Designing a minibinder for an Escherichia coli glycosyltransferase

How can a small protein grip a surface where greasy side chains, charged groups and backbone hydrogen-bonding partners lie side by side? That is the chemical problem posed by this site on an Escherichia coli glycosyltransferase. Every structure and outcome here is computed, with no binding measurement behind it.

Target: MNKITAIIVTFNPDLTIFGEILERIASQVDSVLLVDNASDNAALLSKTIMLRENVSPVFLDDNIGLAAAQNLAISKIIDKTNFIILFDQDSLIQDNLIKSLLDDAKKYTKKRRIAGSNWPIFLRPQHYVYLPCYYLLRPIY

Starting binder, 77 residues: MTIRYRGPSDLPQPLRDWIDLLLDAPLPPLAPGEERPIFAIDRDASPGITYFINIRPRRLPDGSLEIDVEVEAERDN

Predicted complex (target, then binder):
Amino acid sequence: MNKITAIIVTFNPDLTIFGEILERIASQVDSVLLVDNASDNAALLSKTIMLRENVSPVFLDDNIGLAAAQNLAISKIIDKTNFIILFDQDSLIQDNLIKSLLDDAKKYTKKRRIAGSNWPIFLRPQHYVYLPCYYLLRPIY
Amino acid sequence: MTIRYRGPSDLPQPLRDWIDLLLDAPLPPLAPGEERPIFAIDRDASPGITYFINIRPRRLPDGSLEIDVEVEAERDN
């Protein structure tokens, strides 16, 4: 069984769209680790989206920057997962995204004849900027 | 520490930043003679391009760290 963990770092996310973004990610992975980088709307973020069972939030006291927040998240789950997927807070994803990334990972490791890694495979998927629906003309992947 | 790079000469900055993050990842330390590859796939740094990243840190018998970074770019269909 290949455990898949998504990491999302948030700072002042747009709460009018974040619920859908989180739902699409959380429904395709085993768990989500959400690190909030001291958002002004952190209390509303916690309440408005009704945290899902597989979403584990960490609310920081200060904004430590994106890279440090991502490394904090990685350190919490690096030994507990097979895949780490990094999503931006505005990443609207298609239903088949995770399967596509896993297929790429299999193809890459087979093509290179690489033995299985002791570390998770790190994935950074393409994303669409969330737009009003009449402008979602070409979802890119 | 020695880093050796093989791949495209003109990587987009977001990919270089991500590789730097991966090099800094909080991984358990390597024993002498040990190598543990890090595999990463990026589909975000350049539209229509998938990057395959293979980072191979290796602890040499003298205790020094050697890291091979290999990047391959593939255009999406």

Each mutant is made from, and compared with, the baseline, meaning the best design so far. Replacements are always in the binder.

1. Problem: How does I38E look for predicted binding? Solution: Very poor; modelled binding deteriorates sharply. Ile38, on the binder's second strand, packs against target Phe122, whereas the glutamate mutant finds no reliable pose. A charge probably suits this aromatic surface badly. The baseline stays.

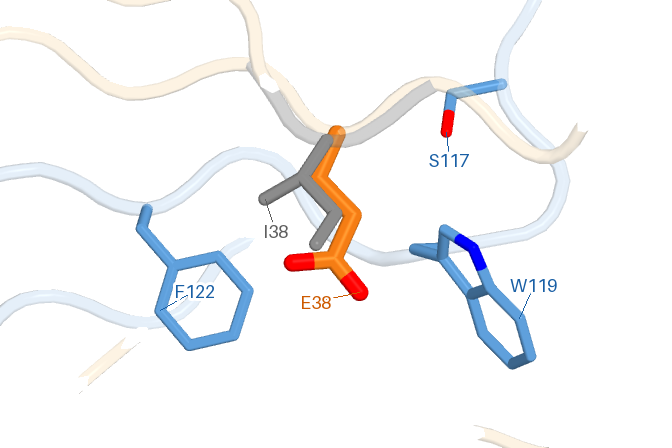
I38E laid onto the baseline's pose near target Ser117, Trp119 and Phe122, with the old side chain gray, the new one orange and target residues blue. Throughout, dashed lines are the polar contacts of just the one model drawn; the description keeps to bonds found in a majority of the models.

2. Problem: Is D24S likely to make the binder stickier? Solution: No, likely unchanged. Aspartate and serine alike only graze target Asn71 from the binder's helix, so the charge seems dispensable. Asp24 stays.

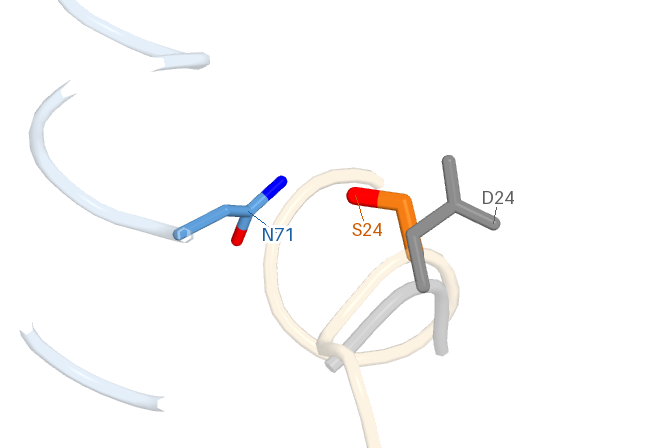
D24S beside target Asn71.

3. Problem: Is the D76E mutant predicted to bind better than, worse than or the same as the baseline? Solution: About the same. Neither acid makes lasting contact with the target from this loop, and the replacement is dropped.

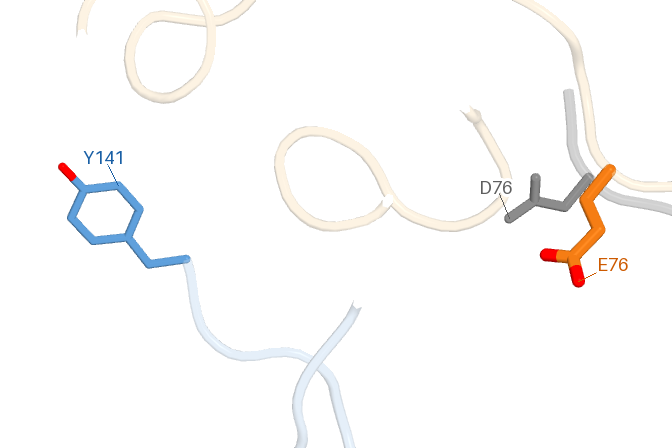
D76E with target Tyr141.

4. Problem: For E74A, indicate the direction of any change in computed binding. Solution: No real change. Neither side chain engages the target from the fourth strand. Elsewhere, binder Phe39 gains target Thr109 while binder Leu21 loses target Gln70. The baseline stands.

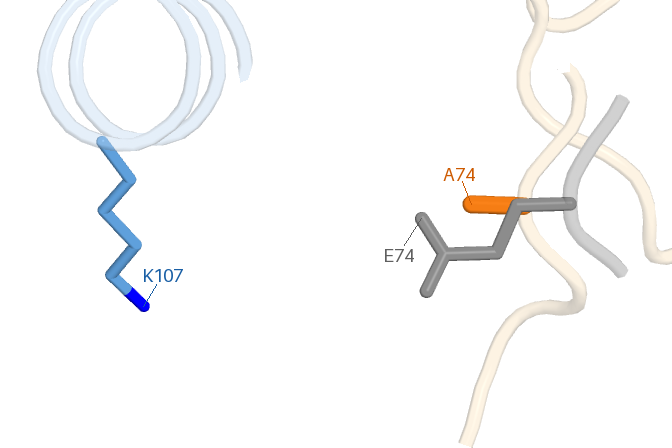
E74A with target Lys107.

5. Problem: True or false: I38T with F39W strengthens predicted binding. Solution: False; modelled binding gets weaker. In the baseline, Ile38 covers target Phe122, and its strand neighbour Phe39 lies against target Tyr108, Ile114, Ser117 and Ile121. The mutant cannot be placed with confidence. Polar threonine, bulky tryptophan or both could be responsible, and neither is kept.

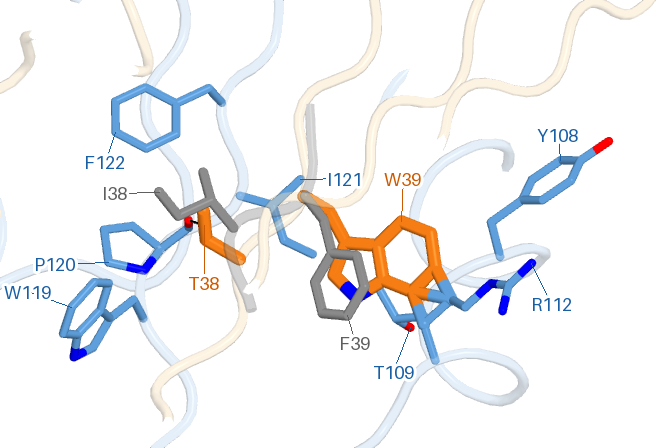
I38T and F39W near target Tyr108, Trp119, Ile121 and Phe122.

6. Problem: True or false: the T50D mutant is expected to bind less tightly than the baseline. Solution: True, it is predicted to bind less tightly. Thr50, on the third strand, has no persistent target contact, yet aspartate leaves the pose uncertain. The contacts do not explain this. Thr50 stays.

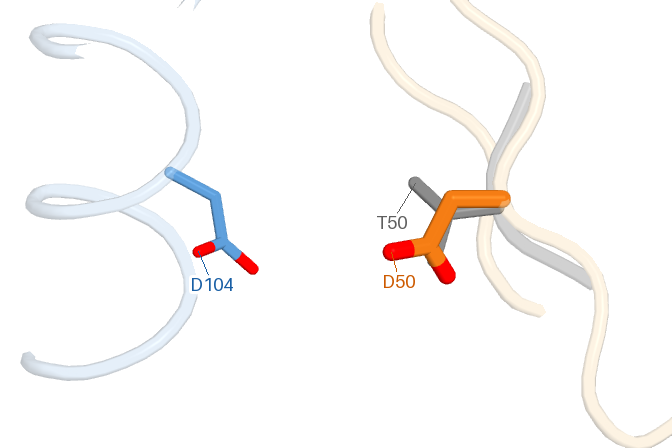
T50D with target Asp104.

7. Problem: How does A25I with F39M look for predicted binding? Solution: Promising: modelled binding improves. Loop residue Ala25 only brushes target Asn71, but isoleucine reaches target Ile74 and Phe122, plausibly extending the hydrophobic contact. Met39 keeps target Ile114, Ile121 and the backbone hydrogen bond to Phe122, trading Tyr108 and Ser117 for Thr109. Binder Glu70 gains a salt bridge to target Arg112, while binder Pro26 loses target Ser75. The credit cannot be divided, and both replacements enter the baseline.

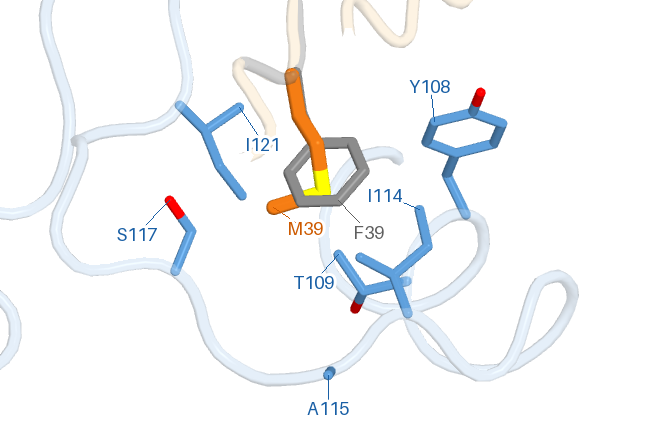
F39M among target Tyr108, Thr109, Ile114 and Ile121.

8. Problem: Is I38G with R56Q likely to make the binder stickier? Solution: No, likely far less sticky. Glycine gives up the packing on target Phe122 and scarcely reaches Ser117, while binder Met39 loses target Ile114. On the third strand, Gln56 forfeits only arginine's faint touch on that same Ile114. Given I38E, glycine is the likelier cause, though it is not isolated. Both are discarded.

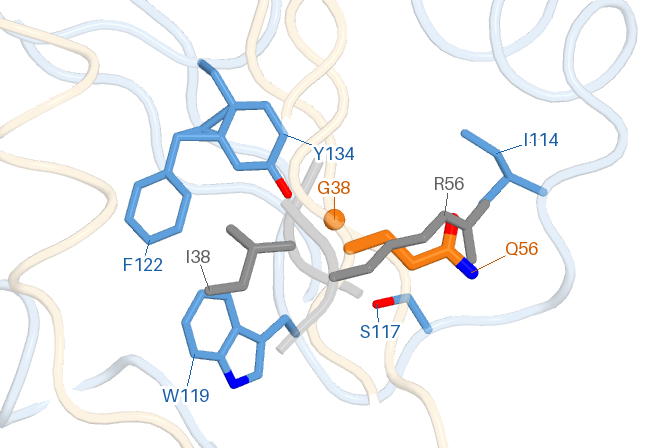
I38G and R56Q near target Ile114, Ser117, Trp119 and Phe122.

9. Problem: Is the W18F mutant predicted to bind better than, worse than or the same as the baseline? Solution: Better. From the binder's helix, tryptophan contacts target Leu86, Phe122, Leu123 and Arg124; phenylalanine retains only Leu86 and Arg124. Lost contacts cannot explain a gain, but the smaller hydrophobic side chain may fit more comfortably. Phe18 joins the baseline.

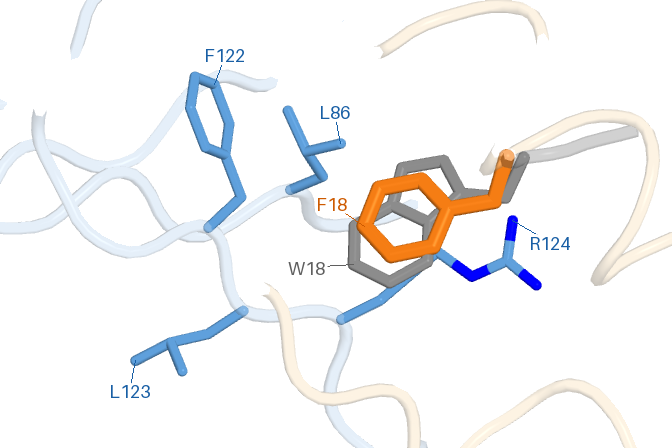
W18F against target Leu86, Phe122, Leu123 and Arg124.

10. Problem: For A45P with P57K, indicate the direction of any change in computed binding. Solution: Upward: predicted binding improves. Loop residue Ala45 hardly meets target Arg124, whereas proline rests on target Gln126 and Tyr128. Binder Asp42 shifts its packing from target Arg124 to Gln126 and gains a hydrogen bond there, while binder Pro37 loses one to target Ser117. Position 57, on the third strand, stays clear of the target. A rigid ring seating the loop is a plausible but unisolated cause. Both replacements carry forward.

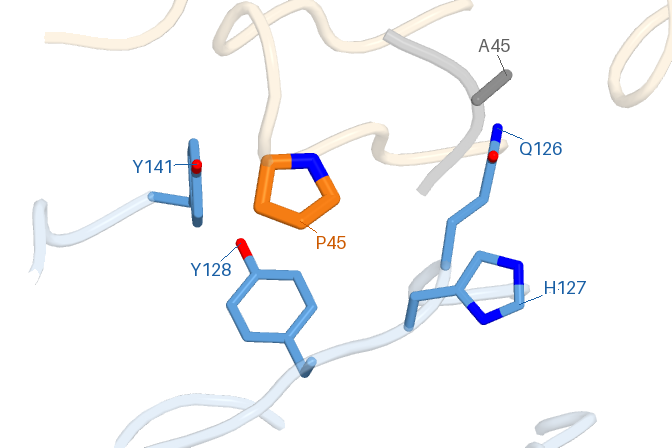
A45P near target Gln126, His127 and Tyr128, with the old binder laid onto the new pose.

11. Problem: True or false: D44N with E72S strengthens predicted binding. Solution: False; modelled binding gets weaker. Asn44 packs on target Gln126 just as aspartate does, although binder Asp42 stops doing so. On the fourth strand, Glu72 forms salt bridges with target Lys111 and Arg112, while serine merely skims Tyr108. Losing those charge pairs is the likelier cost. Neither replacement is retained.

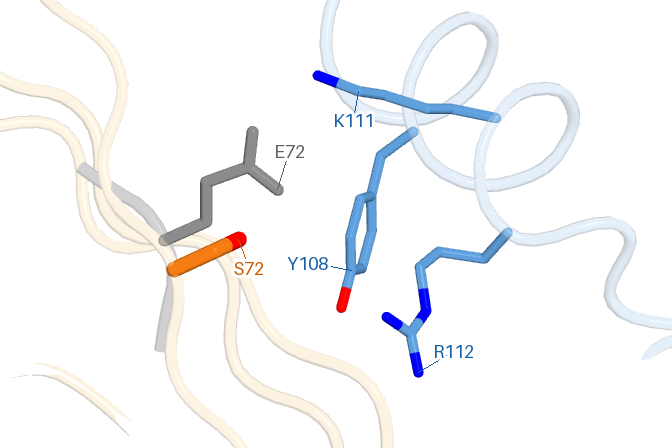
E72S near target Tyr108, Lys111 and Arg112.

12. Problem: True or false: I41F with P45V is expected to bind less tightly than the baseline. Solution: True, and by a wide predicted margin. Ile41, on the second strand, sits against target Asp104, Ala105 and Leu123. Phenylalanine keeps the backbone hydrogen bonds but exchanges Asp104 for Ile121. Val45 surrenders proline's contacts with target Gln126 and Tyr128. Crowding at 41, a looser loop or both may be at work. The baseline holds.

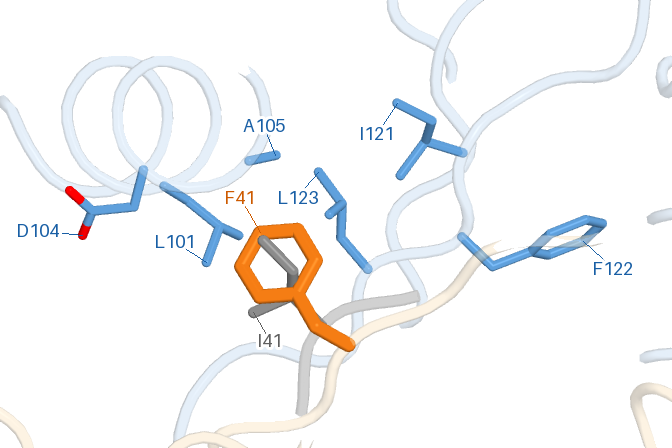
I41F among target Asp104, Ala105, Ile121 and Leu123.

13. Problem: How does D24A look for predicted binding? Solution: Unremarkable, with modelled binding essentially unchanged. Alanine, like aspartate and serine, only skirts target Asn71, suggesting a tolerant position. Asp24 remains.

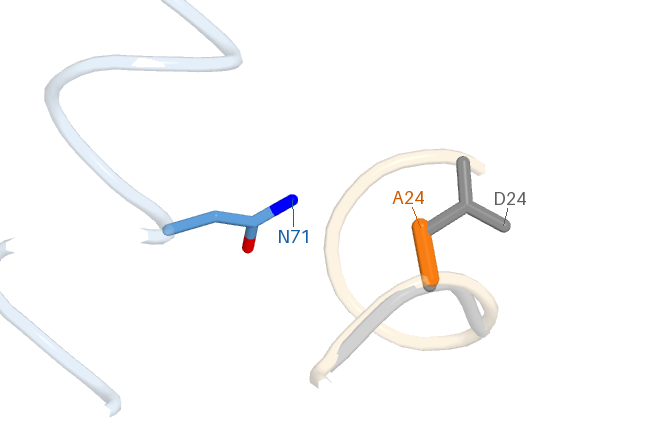
D24A beside target Asn71.

14. Problem: Is F18T with I41M likely to make the binder stickier? Solution: No, likely much less sticky. Thr18 hydrogen-bonds to target Gln126 but abandons the packing on Leu86 and Arg124. That target arginine also loses its hydrogen bond with binder Pro14 and its salt bridge with binder Asp42. Met41 keeps isoleucine's contacts and adds target Leu101. The lost hydrophobic cover at 18 may matter most, though methionine cannot be cleared. Both are dropped.

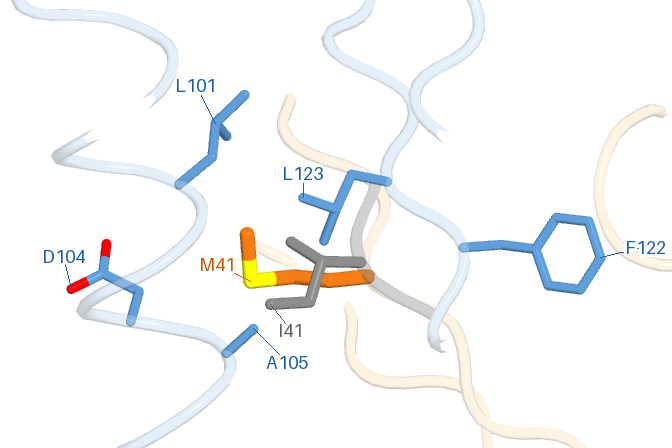
I41M among target Leu101, Asp104, Ala105 and Leu123.

15. Problem: Is the I41Y mutant predicted to bind better than, worse than or the same as the baseline? Solution: Far worse. Tyrosine keeps isoleucine's contacts, adds target Tyr108 and Ile121, and hydrogen-bonds to the backbone of target Ala105, while binder Phe52 loses target Asp104. More contacts need not mean a better fit: as with phenylalanine, the ring is probably too bulky here. Ile41 stays.

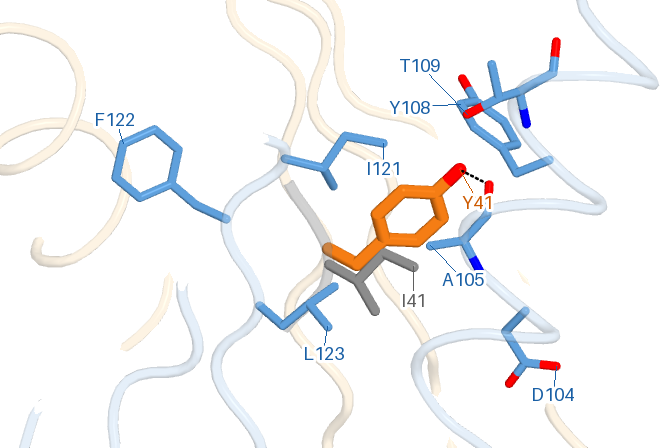
I41Y among target Asp104, Ala105, Tyr108, Ile121 and Leu123.

16. Problem: For F18L with S46K, indicate the direction of any change in computed binding. Solution: No appreciable change. Leu18 keeps target Arg124 but loses Leu86, and binder Leu21 picks up target Ile74. Loop position 46 makes no lasting contact either way. A medium-sized hydrophobe seems sufficient at 18, but the baseline is retained.

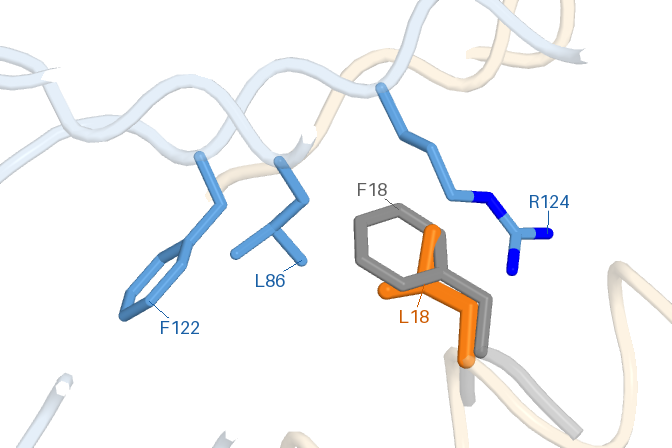
F18L near target Leu86, Phe122 and Arg124.

17. Problem: True or false: I41L with D42W strengthens predicted binding. Solution: False; modelled binding is essentially unchanged. Leucine reproduces isoleucine's contacts. Next along the strand, Trp42 replaces the salt bridge to target Arg124 with packing and still hydrogen-bonds to target Gln126. Binder Phe18 gains target Phe122, but binder residues 44 and 45 lose Gln126, and Pro14 loses its bond to Arg124. Gains and losses may cancel. Neither replacement is adopted.

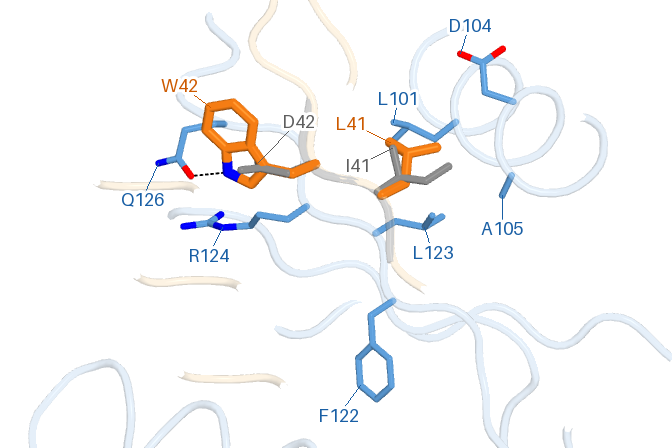
I41L and D42W near target Asp104, Ala105, Leu123, Arg124 and Gln126.

18. Problem: True or false: P14T with N54T is expected to bind less tightly than the baseline. Solution: False; predicted binding is roughly equal. In the helix, Thr14 keeps proline's backbone hydrogen bond to target Arg124 and adds a bond to Gln126. On the third strand, Thr54 hydrogen-bonds to target Tyr108, which asparagine only brushes. These bonds may simply replace bonds to water. The baseline stands.

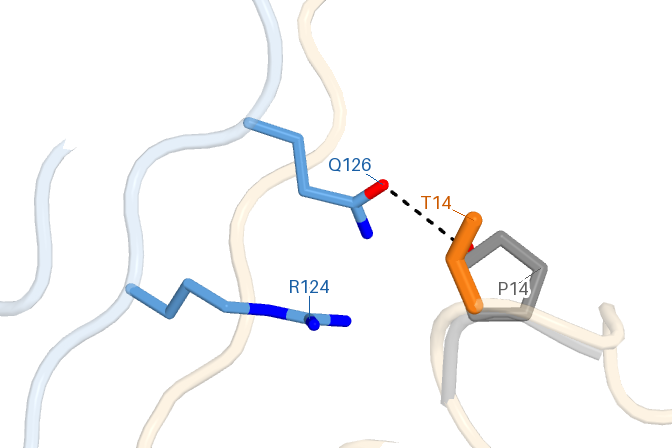
P14T near target Arg124 and Gln126.

19. Problem: How does R43E look for predicted binding? Solution: Very poor; modelled binding deteriorates greatly. Arg43, on the second strand, forms a salt bridge with target Asp104, hydrogen-bonds to Ser100 and packs on Leu101 and Tyr128. Glutamate keeps only Leu101 and the backbone bonds, and puts a negative charge beside Asp104, which binder Ile41 and Phe52 both cease to touch. Repulsion in place of attraction is the likely cause. Arg43 stays.

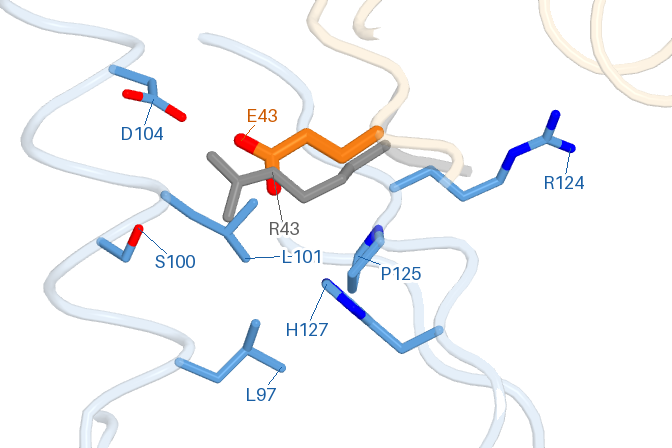
R43E near target Ser100, Leu101, Asp104 and Arg124.

The best design overall comes from mutant 10 and carries W18F, A25I, F39M, A45P and P57K. It is predicted to bind far better than the starting binder, with a confidently modelled interface.

Final binder: MTIRYRGPSDLPQPLRDFIDLLLDIPLPPLAPGEERPIMAIDRDPSPGITYFINIRKRRLPDGSLEIDVEVEAERDN

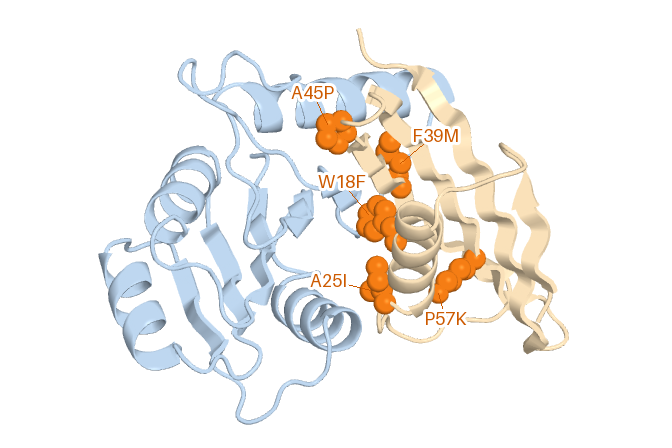
The final complex, with the target pale blue, the binder pale orange and side chains that differ from the start as orange spheres.

What does this target want? The predictions favor a binder strand whose residues 39, 41 and 43 pair through the backbone with target Phe122, Arg124 and Gln126. Along it, they favor hydrophobic isoleucine at 38 over target Phe122, a compact branched hydrophobe at 41 (isoleucine, or apparently leucine), and arginine at 43 facing target Asp104. Around that strand they favor phenylalanine at 18, with leucine apparently tolerated, and glutamate at 72 facing target Lys111 and Arg112. Ile25, Met39 and Pro45 add nonpolar packing, though each arrives with a second replacement. Binder positions 24, 74 and 76 appear indifferent to the changes tried.

The predictions argue against acids at 38, 43 and 50 and tyrosine at 41. On the less certain evidence of paired replacements, they also disfavor glycine or threonine at 38, threonine at 18, phenylalanine at 41 and removal of the charge at 72.